A tryptophan stands among the charged side chains at this site on the target, a DinB-like domain-containing protein from Bacillales. The binder is a 91-residue minibinder. Every structure and outcome here comes from computation, and none has been measured.

Target sequence: MNTKEILLLQLSACHTQNTWFVSLINSINGLTEEQAIWKPNETTNSIVEITNHLIYYNQRFLNRFKDIKNAKVTENNTFRSVEGRNWDATVKQINEIMSEWNKAVKEADEKKLDNWASEIAHLTIHTTYHTGQILYIRKLQGSWNSEEGVRG

Starting binder sequence: MKTLKEALEEEFKKIAKDLKEDEDFKEKSDDEKKKIMSTLAYYLEKALEAKEQGNTAGEMYYQEKLSDYAEDNIEDPAIAGRIWNLRFYLR

Co-folded model of the target and the binder:
């Protein structure tokens, strides 16, 4: 298995395909706006805040991978809600970003992937880390259907 | 033949020279220019130190810090892009 194949496996597992753990799209599928903004307590991020954080990092690194300069950051809290973007638009945006990652990795040459492999691998780890938090919030609020998960 | 470290340092010097001639950068105060140049050099040095120690996570962390700082403080997309692409010389 070469670098490209490993990175595509990680991108698929973290985004769309349940493996030994639940993927991001399956973790957020079926959530309402009310469920996405819900917080277990005032110090815990909501699912939408966690998803905004994933959008921030996955988009910034995708832009650099494509030689596009990111906009200057004016808000340091990467979890903060984005004015004018509802839950449905947030879901659409993260799915588009992760689909663009898959396409970008498929199309990249081997030298570029060798240069970026650690960052891409780290992004998939980071996405999976936060997907685990999303599932736990759903279990706390009672919105997780265990039939969409994995054994255990 | 140049080592990868020597090639990286030469490329950084070229970027620094071009940045000093950038119109937006030239408009900044002397203190601000010095802070930007020293901060860029600091993050690059820390990434190199981490690489020499075999600390891959630390290398990636300081490459990210360098890239973020360049994007926030350099207006020219081409100059900023040359900075985040310095990762090529660390690989």

The site comprises helical segments around the target's Arg60 and Arg64 and around Trp116 and Glu119, plus a loop from Asp67 to Val73. The binder faces it with its fourth and fifth helices and the loop between them. Each variant is made from the best design so far and compared with it. Swaps always name binder residues.

Does Asp68Val improve recognition of the target? Prediction: yes, greatly. In helix 4, the aspartate forms salt bridges with the target's Arg60 and Arg64, whereas valine rests against the target's Val73. The binder's Trp84 and Phe88 now reach the target's Trp116, and Trp84 also meets Phe61, although helix 4 loses some contacts. The new nonpolar packing appears to outweigh the lost charge pairs. Val68 is carried forward.

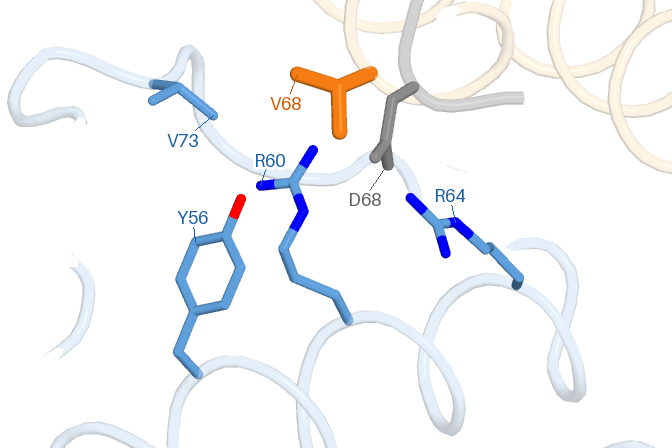
Asp68Val with the target's Tyr56, Arg60, Arg64 and Val73; in close-ups the old side chain is gray, the new one orange and the target's residues blue. Only one of the repeated predictions is pictured each time, with dashes for its possible hydrogen bonds; only those that persist from model to model count as bonds in the text.

Weaker or stronger: the binder with Ile74Tyr? Prediction: neither. This loop residue hydrogen-bonds to the target's Lys69 through its backbone, which tyrosine does equally well. The ring finds no partner, and small shifts elsewhere seem to cancel. Ile74 stays.

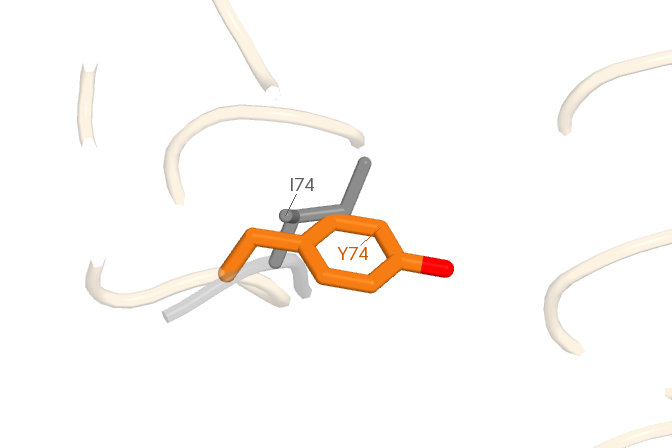
Ile74Tyr, with no target residue close enough to be drawn.

Is the Glu71Lys variant a poorer binder than the best design so far? Prediction: yes, far poorer. From helix 4, the glutamate forms salt bridges with the target's Arg60 and Arg64 and hydrogen-bonds to Asn70. With lysine, the binder cannot be placed reliably on the target, probably because a positive charge now faces the arginines. Glu71 stays.

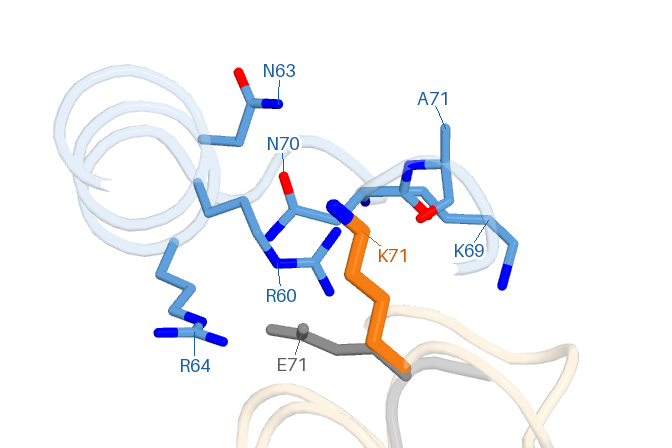
Glu71Lys laid onto the earlier design's pose, with target residues including Arg60, Arg64 and Asn70.

What is the expected effect of Glu71Asp together with Phe88Ile? Prediction: diminished binding. The shorter aspartate keeps the salt bridges and the hydrogen bond to the target's Asn70, but no longer lies against Arg64. In helix 5, phenylalanine touches the target's Asn115 and Trp116, while isoleucine only grazes Asn115. Either swap could be responsible, and neither is kept.

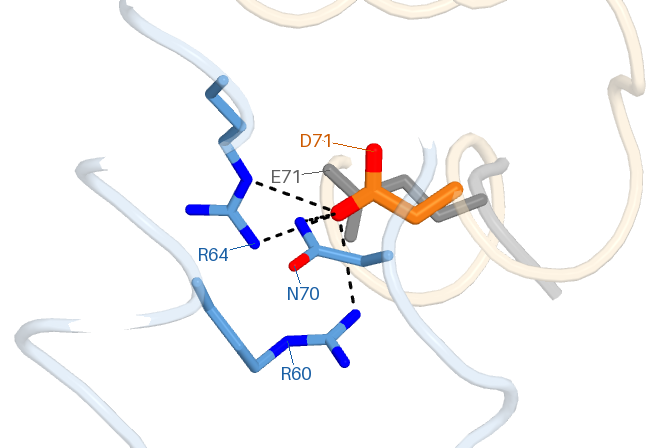
Glu71Asp with the target's Arg60, Arg64 and Asn70.

Does Pro77Leu improve recognition of the target? Prediction: yes. Near the start of helix 5, proline touches the target's Lys69, and leucine reaches Ile68 as well. The backbone hydrogen bonds from the binder's Glu71 and Ile74 to Lys69 drop out, so the added nonpolar contact may be what tips the balance. Leu77 is carried forward.

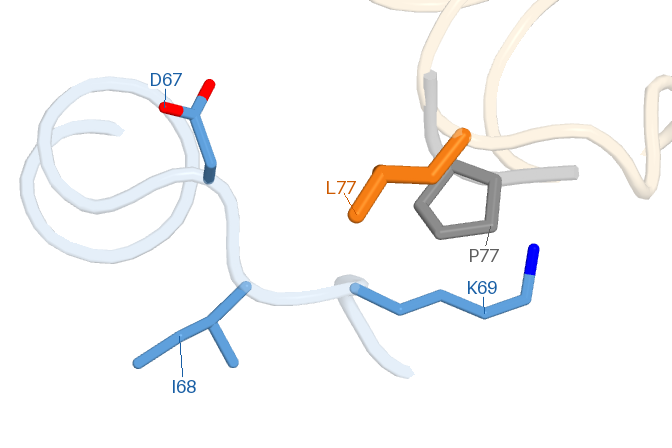
Pro77Leu with the target's Asp67, Ile68 and Lys69.

Weaker or stronger: the binder with Glu75Trp? Prediction: weaker. Both residues merely brush the target's Lys69 from the binder's loop, so the contacts do not explain the loss. Removing a negative charge near that lysine may matter. Glu75 stays.

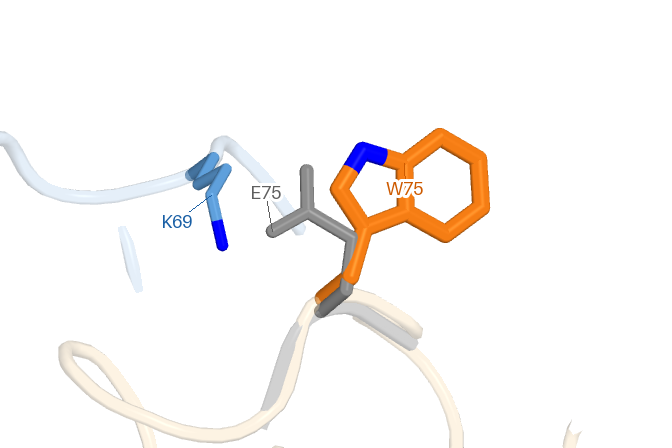
Glu75Trp with the target's Lys69.

Is the variant with Gln63Leu, Val68Asn and Asp72Asn a poorer binder? Prediction: yes, much poorer, with no dependable model of the complex. All three lie in helix 4. Before the swaps, Gln63 has no lasting target contact, Val68 touches the target's Val73, and Asp72 lies against Lys72 and hydrogen-bonds to the backbone of Val73. Making position 68 polar again is a plausible cause, but the swaps cannot be separated here. None is kept.

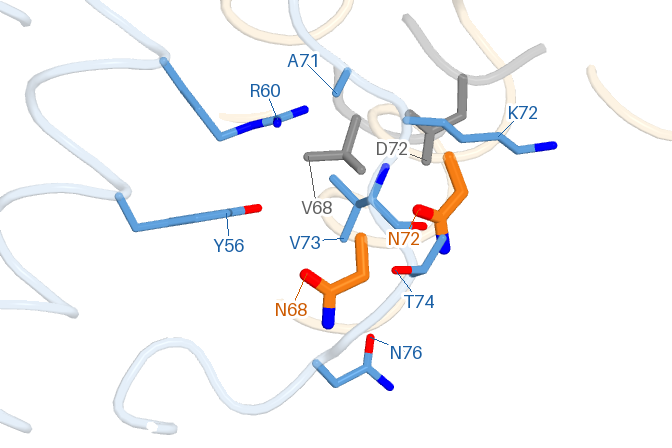
Asp72Asn and Val68Asn with target residues including Arg60, Lys72 and Val73.

How is Glu64Ile expected to affect binding? Prediction: it diminishes binding sharply. In the best design so far, this helix 4 glutamate rests against the target's Tyr57 and forms a salt bridge with Arg64. Isoleucine leaves the binder's position uncertain. Despite the aromatic neighbours, this spot appears to need the negative charge, and Glu64 stays.

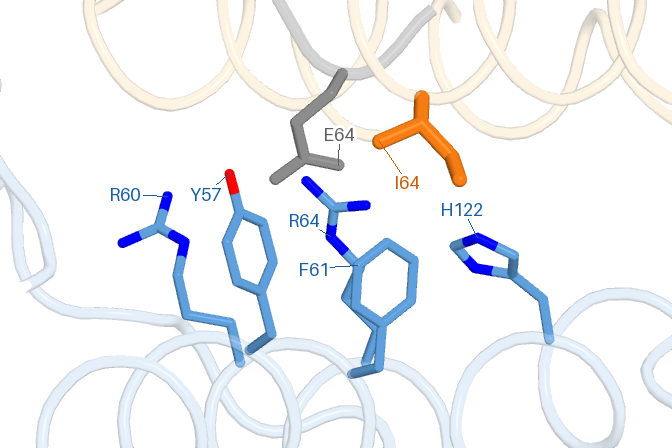
Glu64Ile with the target's Tyr57, Arg60, Phe61, Arg64 and His122.

Do Asp72Leu and Trp84Ser together improve recognition? Prediction: no, recognition worsens greatly, and no trustworthy arrangement emerges. Leucine cannot offer the aspartate's hydrogen bond to the backbone of the target's Val73. Serine is far too small to replace the helix 5 tryptophan, which spans the target's Phe61, Arg64 and Trp116. Either loss could be serious, and both swaps are dropped.

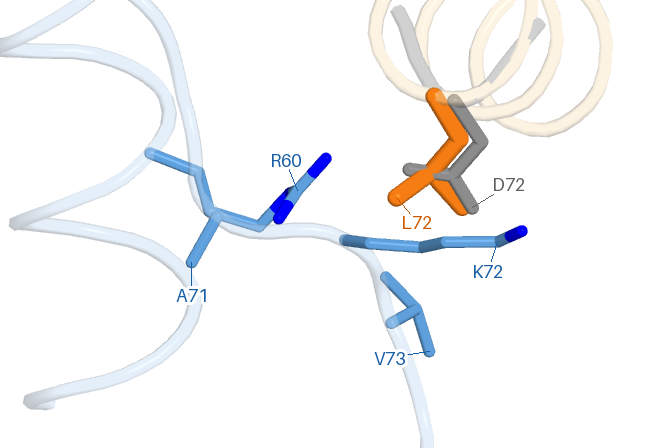
Asp72Leu laid onto the earlier design's pose, with the target's Arg60, Ala71, Lys72 and Val73.

Weaker or stronger: the binder with Asp72Asn and Phe88Leu? Prediction: stronger. Asparagine preserves the contact with the target's Lys72 and the hydrogen bond to Val73, so this position seems not to need a charge. Leucine keeps the target's Asn115 but lets go of Trp116. Meanwhile, the binder's Ile74 regains its backbone bond to Lys69, and its Arg87 bonds to the backbone of Asn115. Neither swap can be credited alone, and both are carried forward. The result also suggests that Asn72 was not by itself the trouble in the earlier triple swap.

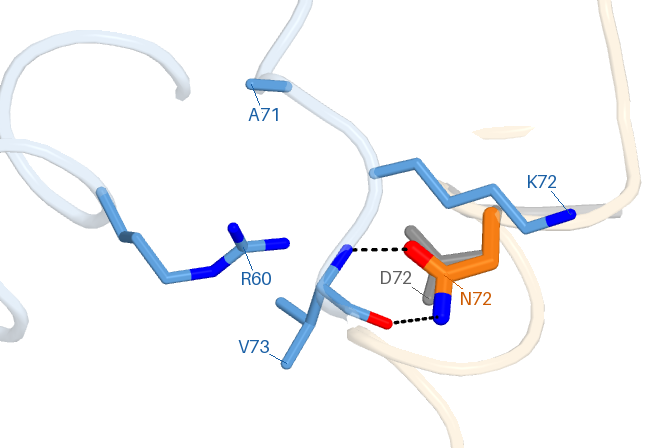
Asp72Asn with the target's Arg60, Ala71, Lys72 and Val73.

Is the variant with Glu27Lys, Ala80Ile and Gly81Lys a poorer binder? Prediction: no, a better one. None of the old residues holds a steady contact, and Lys27, in helix 2, makes none either. In helix 5, Ile80 reaches the target's Lys69, and Lys81 forms a salt bridge with Asp67. The binder's Leu77 loses the target's Ile68 and its Trp84 loses Phe61 and Glu119, while its Arg87 gains Trp116. A fuller grip on the target's loop is a likely explanation, though no swap is tested alone. All three are carried forward.

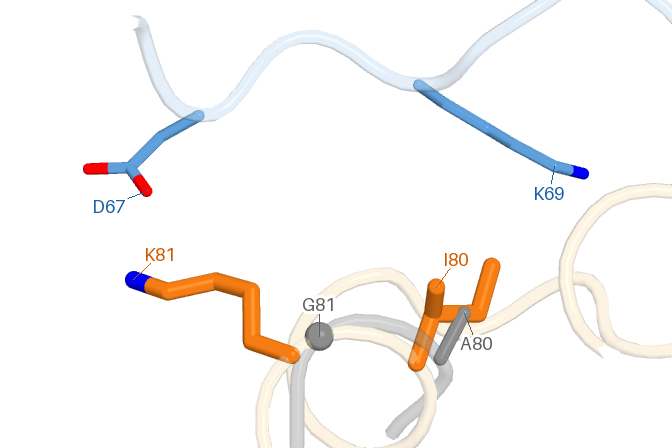
Gly81Lys and Ala80Ile with the target's Asp67 and Lys69.

What effect is Met60Tyr expected to have on binding? Prediction: essentially none. The helix 4 methionine leans on the target's His122. Tyrosine does the same and adds a hydrogen bond, with no apparent net benefit. Met60 stays.

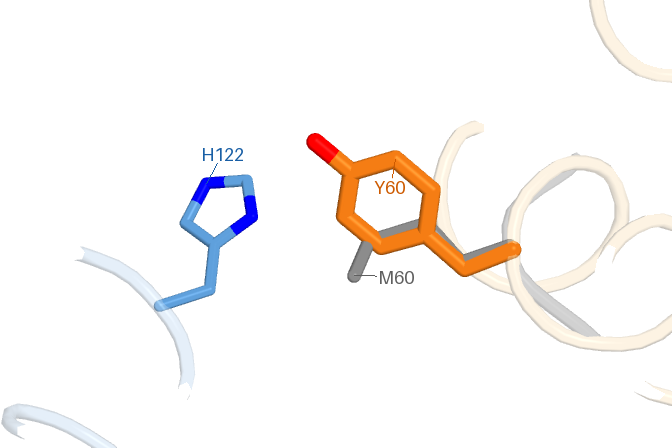
Met60Tyr with the target's His122.

Do Asn72Trp and Leu77Val together improve recognition? Prediction: no, recognition worsens. Tryptophan still touches the target's Lys72 but loses the hydrogen bond to the backbone of Val73. Valine keeps leucine's contact with the target's Lys69. The missing hydrogen bond is the more obvious suspect, although this pair alone cannot settle it. Neither swap is kept.

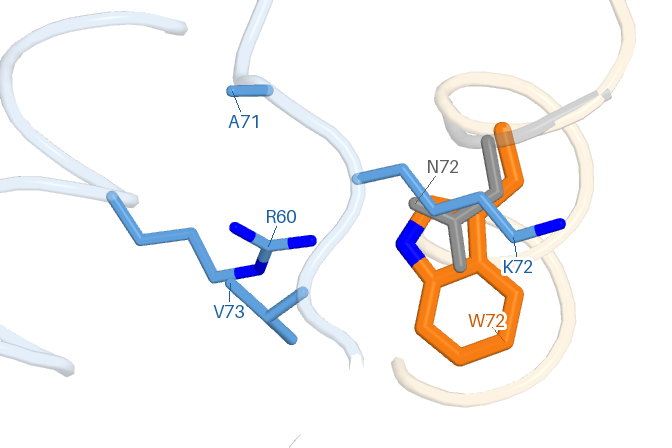
Asn72Trp with the target's Arg60, Ala71, Lys72 and Val73.

Weaker or stronger: the binder with Asn72Phe and Ile80Val? Prediction: weaker. Phenylalanine lies against the target's Lys72 and Val73 but cannot make asparagine's hydrogen bond. The shorter valine falls away from the target's Lys69, and the binder's Glu75 loses a salt bridge it has formed with that lysine. Both swaps may loosen the hold on the target's loop, and both are dropped.

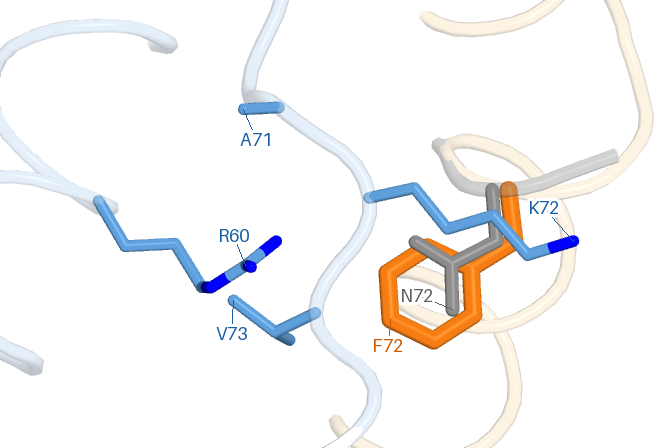
Asn72Phe with the target's Arg60, Ala71, Lys72 and Val73.

Is the variant with Glu75Arg and Arg87Gly a poorer binder? Prediction: yes. At position 75, the salt bridge with the target's Lys69 gives way to a glancing contact between like charges. In helix 5, Arg87 pairs with the target's Glu119, lies against Trp116 and hydrogen-bonds to the backbone of Asn115, and glycine does none of this. The binder's Leu88 shifts toward Trp116 and Glu119, apparently without making up the difference. The cost cannot be divided between the swaps, and neither is kept.

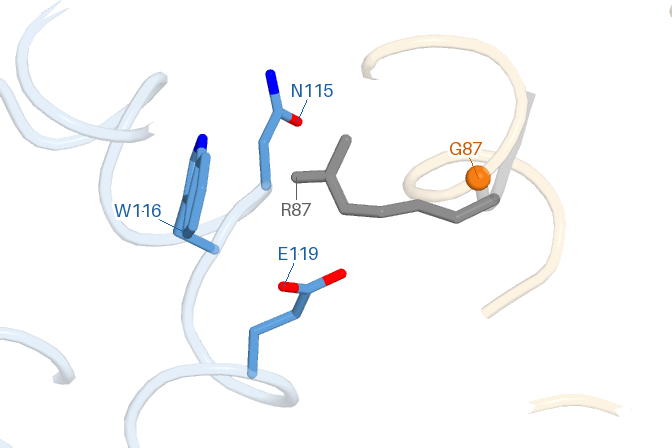
Arg87Gly with the target's Asn115, Trp116 and Glu119.

What is the expected effect of Arg87Leu alone? Prediction: diminished binding. Like glycine, leucine holds none of the arginine's contacts. The binder's Trp84 also loses the target's Trp116, while its Leu88 trades Asn115 for Trp116. This single swap suggests that arginine's reach and polar tip matter, and that nonpolar bulk is no substitute. Arg87 stays.

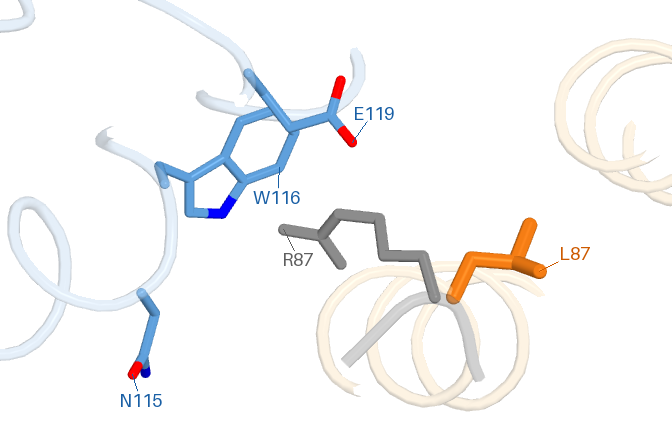
Arg87Leu with the target's Asn115, Trp116 and Glu119.

Does Leu77Val by itself improve recognition? Prediction: no, recognition is about the same. Both side chains rest against the target's Lys69, so either appears sufficient now that the binder also has Ile80 there. This points to Asn72Trp as the source of the loss when those swaps were combined. Leu77 stays.

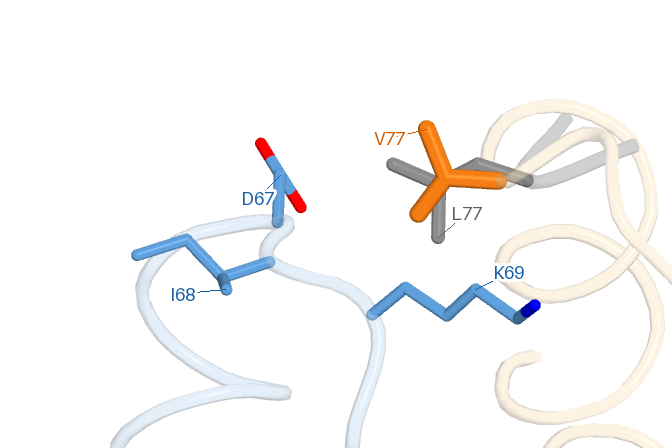
Leu77Val with the target's Asp67, Ile68 and Lys69.

The best design overall carries Glu27Lys, Asp68Val, Asp72Asn, Pro77Leu, Ala80Ile, Gly81Lys and Phe88Leu. It is predicted to bind far better than the starting design, and its interface is modelled with confidence.

Final binder sequence: MKTLKEALEEEFKKIAKDLKEDEDFKKKSDDEKKKIMSTLAYYLEKALEAKEQGNTAGEMYYQEKLSVYAENNIEDLAIIKRIWNLRLYLR

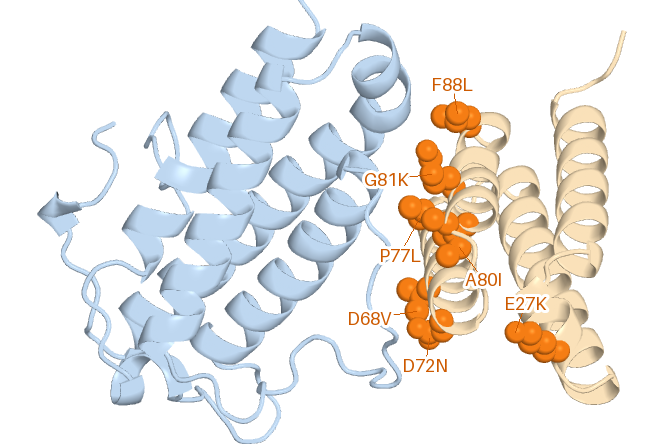
The whole final complex, with the target pale blue, the binder pale orange and the side chains that differ from the start as orange spheres.

For this target, the predictions favor charges matched to specific partners. The binder's Glu64 and Glu71 answer the target's Arg64, with Glu71 also holding Arg60. Its Arg87 pairs with the target's Glu119, its Lys81 with Asp67 and its Glu75 with Lys69, although Lys81 was never tested alone. An acid is not favored everywhere near the arginines: valine does far better at binder position 68, even though it keeps no steady target contact in the final model.

Along the target's loop, the predictions favor a small hydrogen-bonding side chain at binder position 72, facing the backbone of Val73, and aliphatic residues at 77 and 80 against Lys69. The binder's Trp84 spans the target's Arg64 and Trp116 and looks worth preserving, though it was replaced only alongside another swap. Leucine serves at 88, and positions 60 and 74 tolerate tyrosine without gain. The changes to avoid, by these predictions, are a positive charge at binder position 71, a nonpolar residue at 64 or 87, a bulky nonpolar one at 72, and loss of the acid at 75.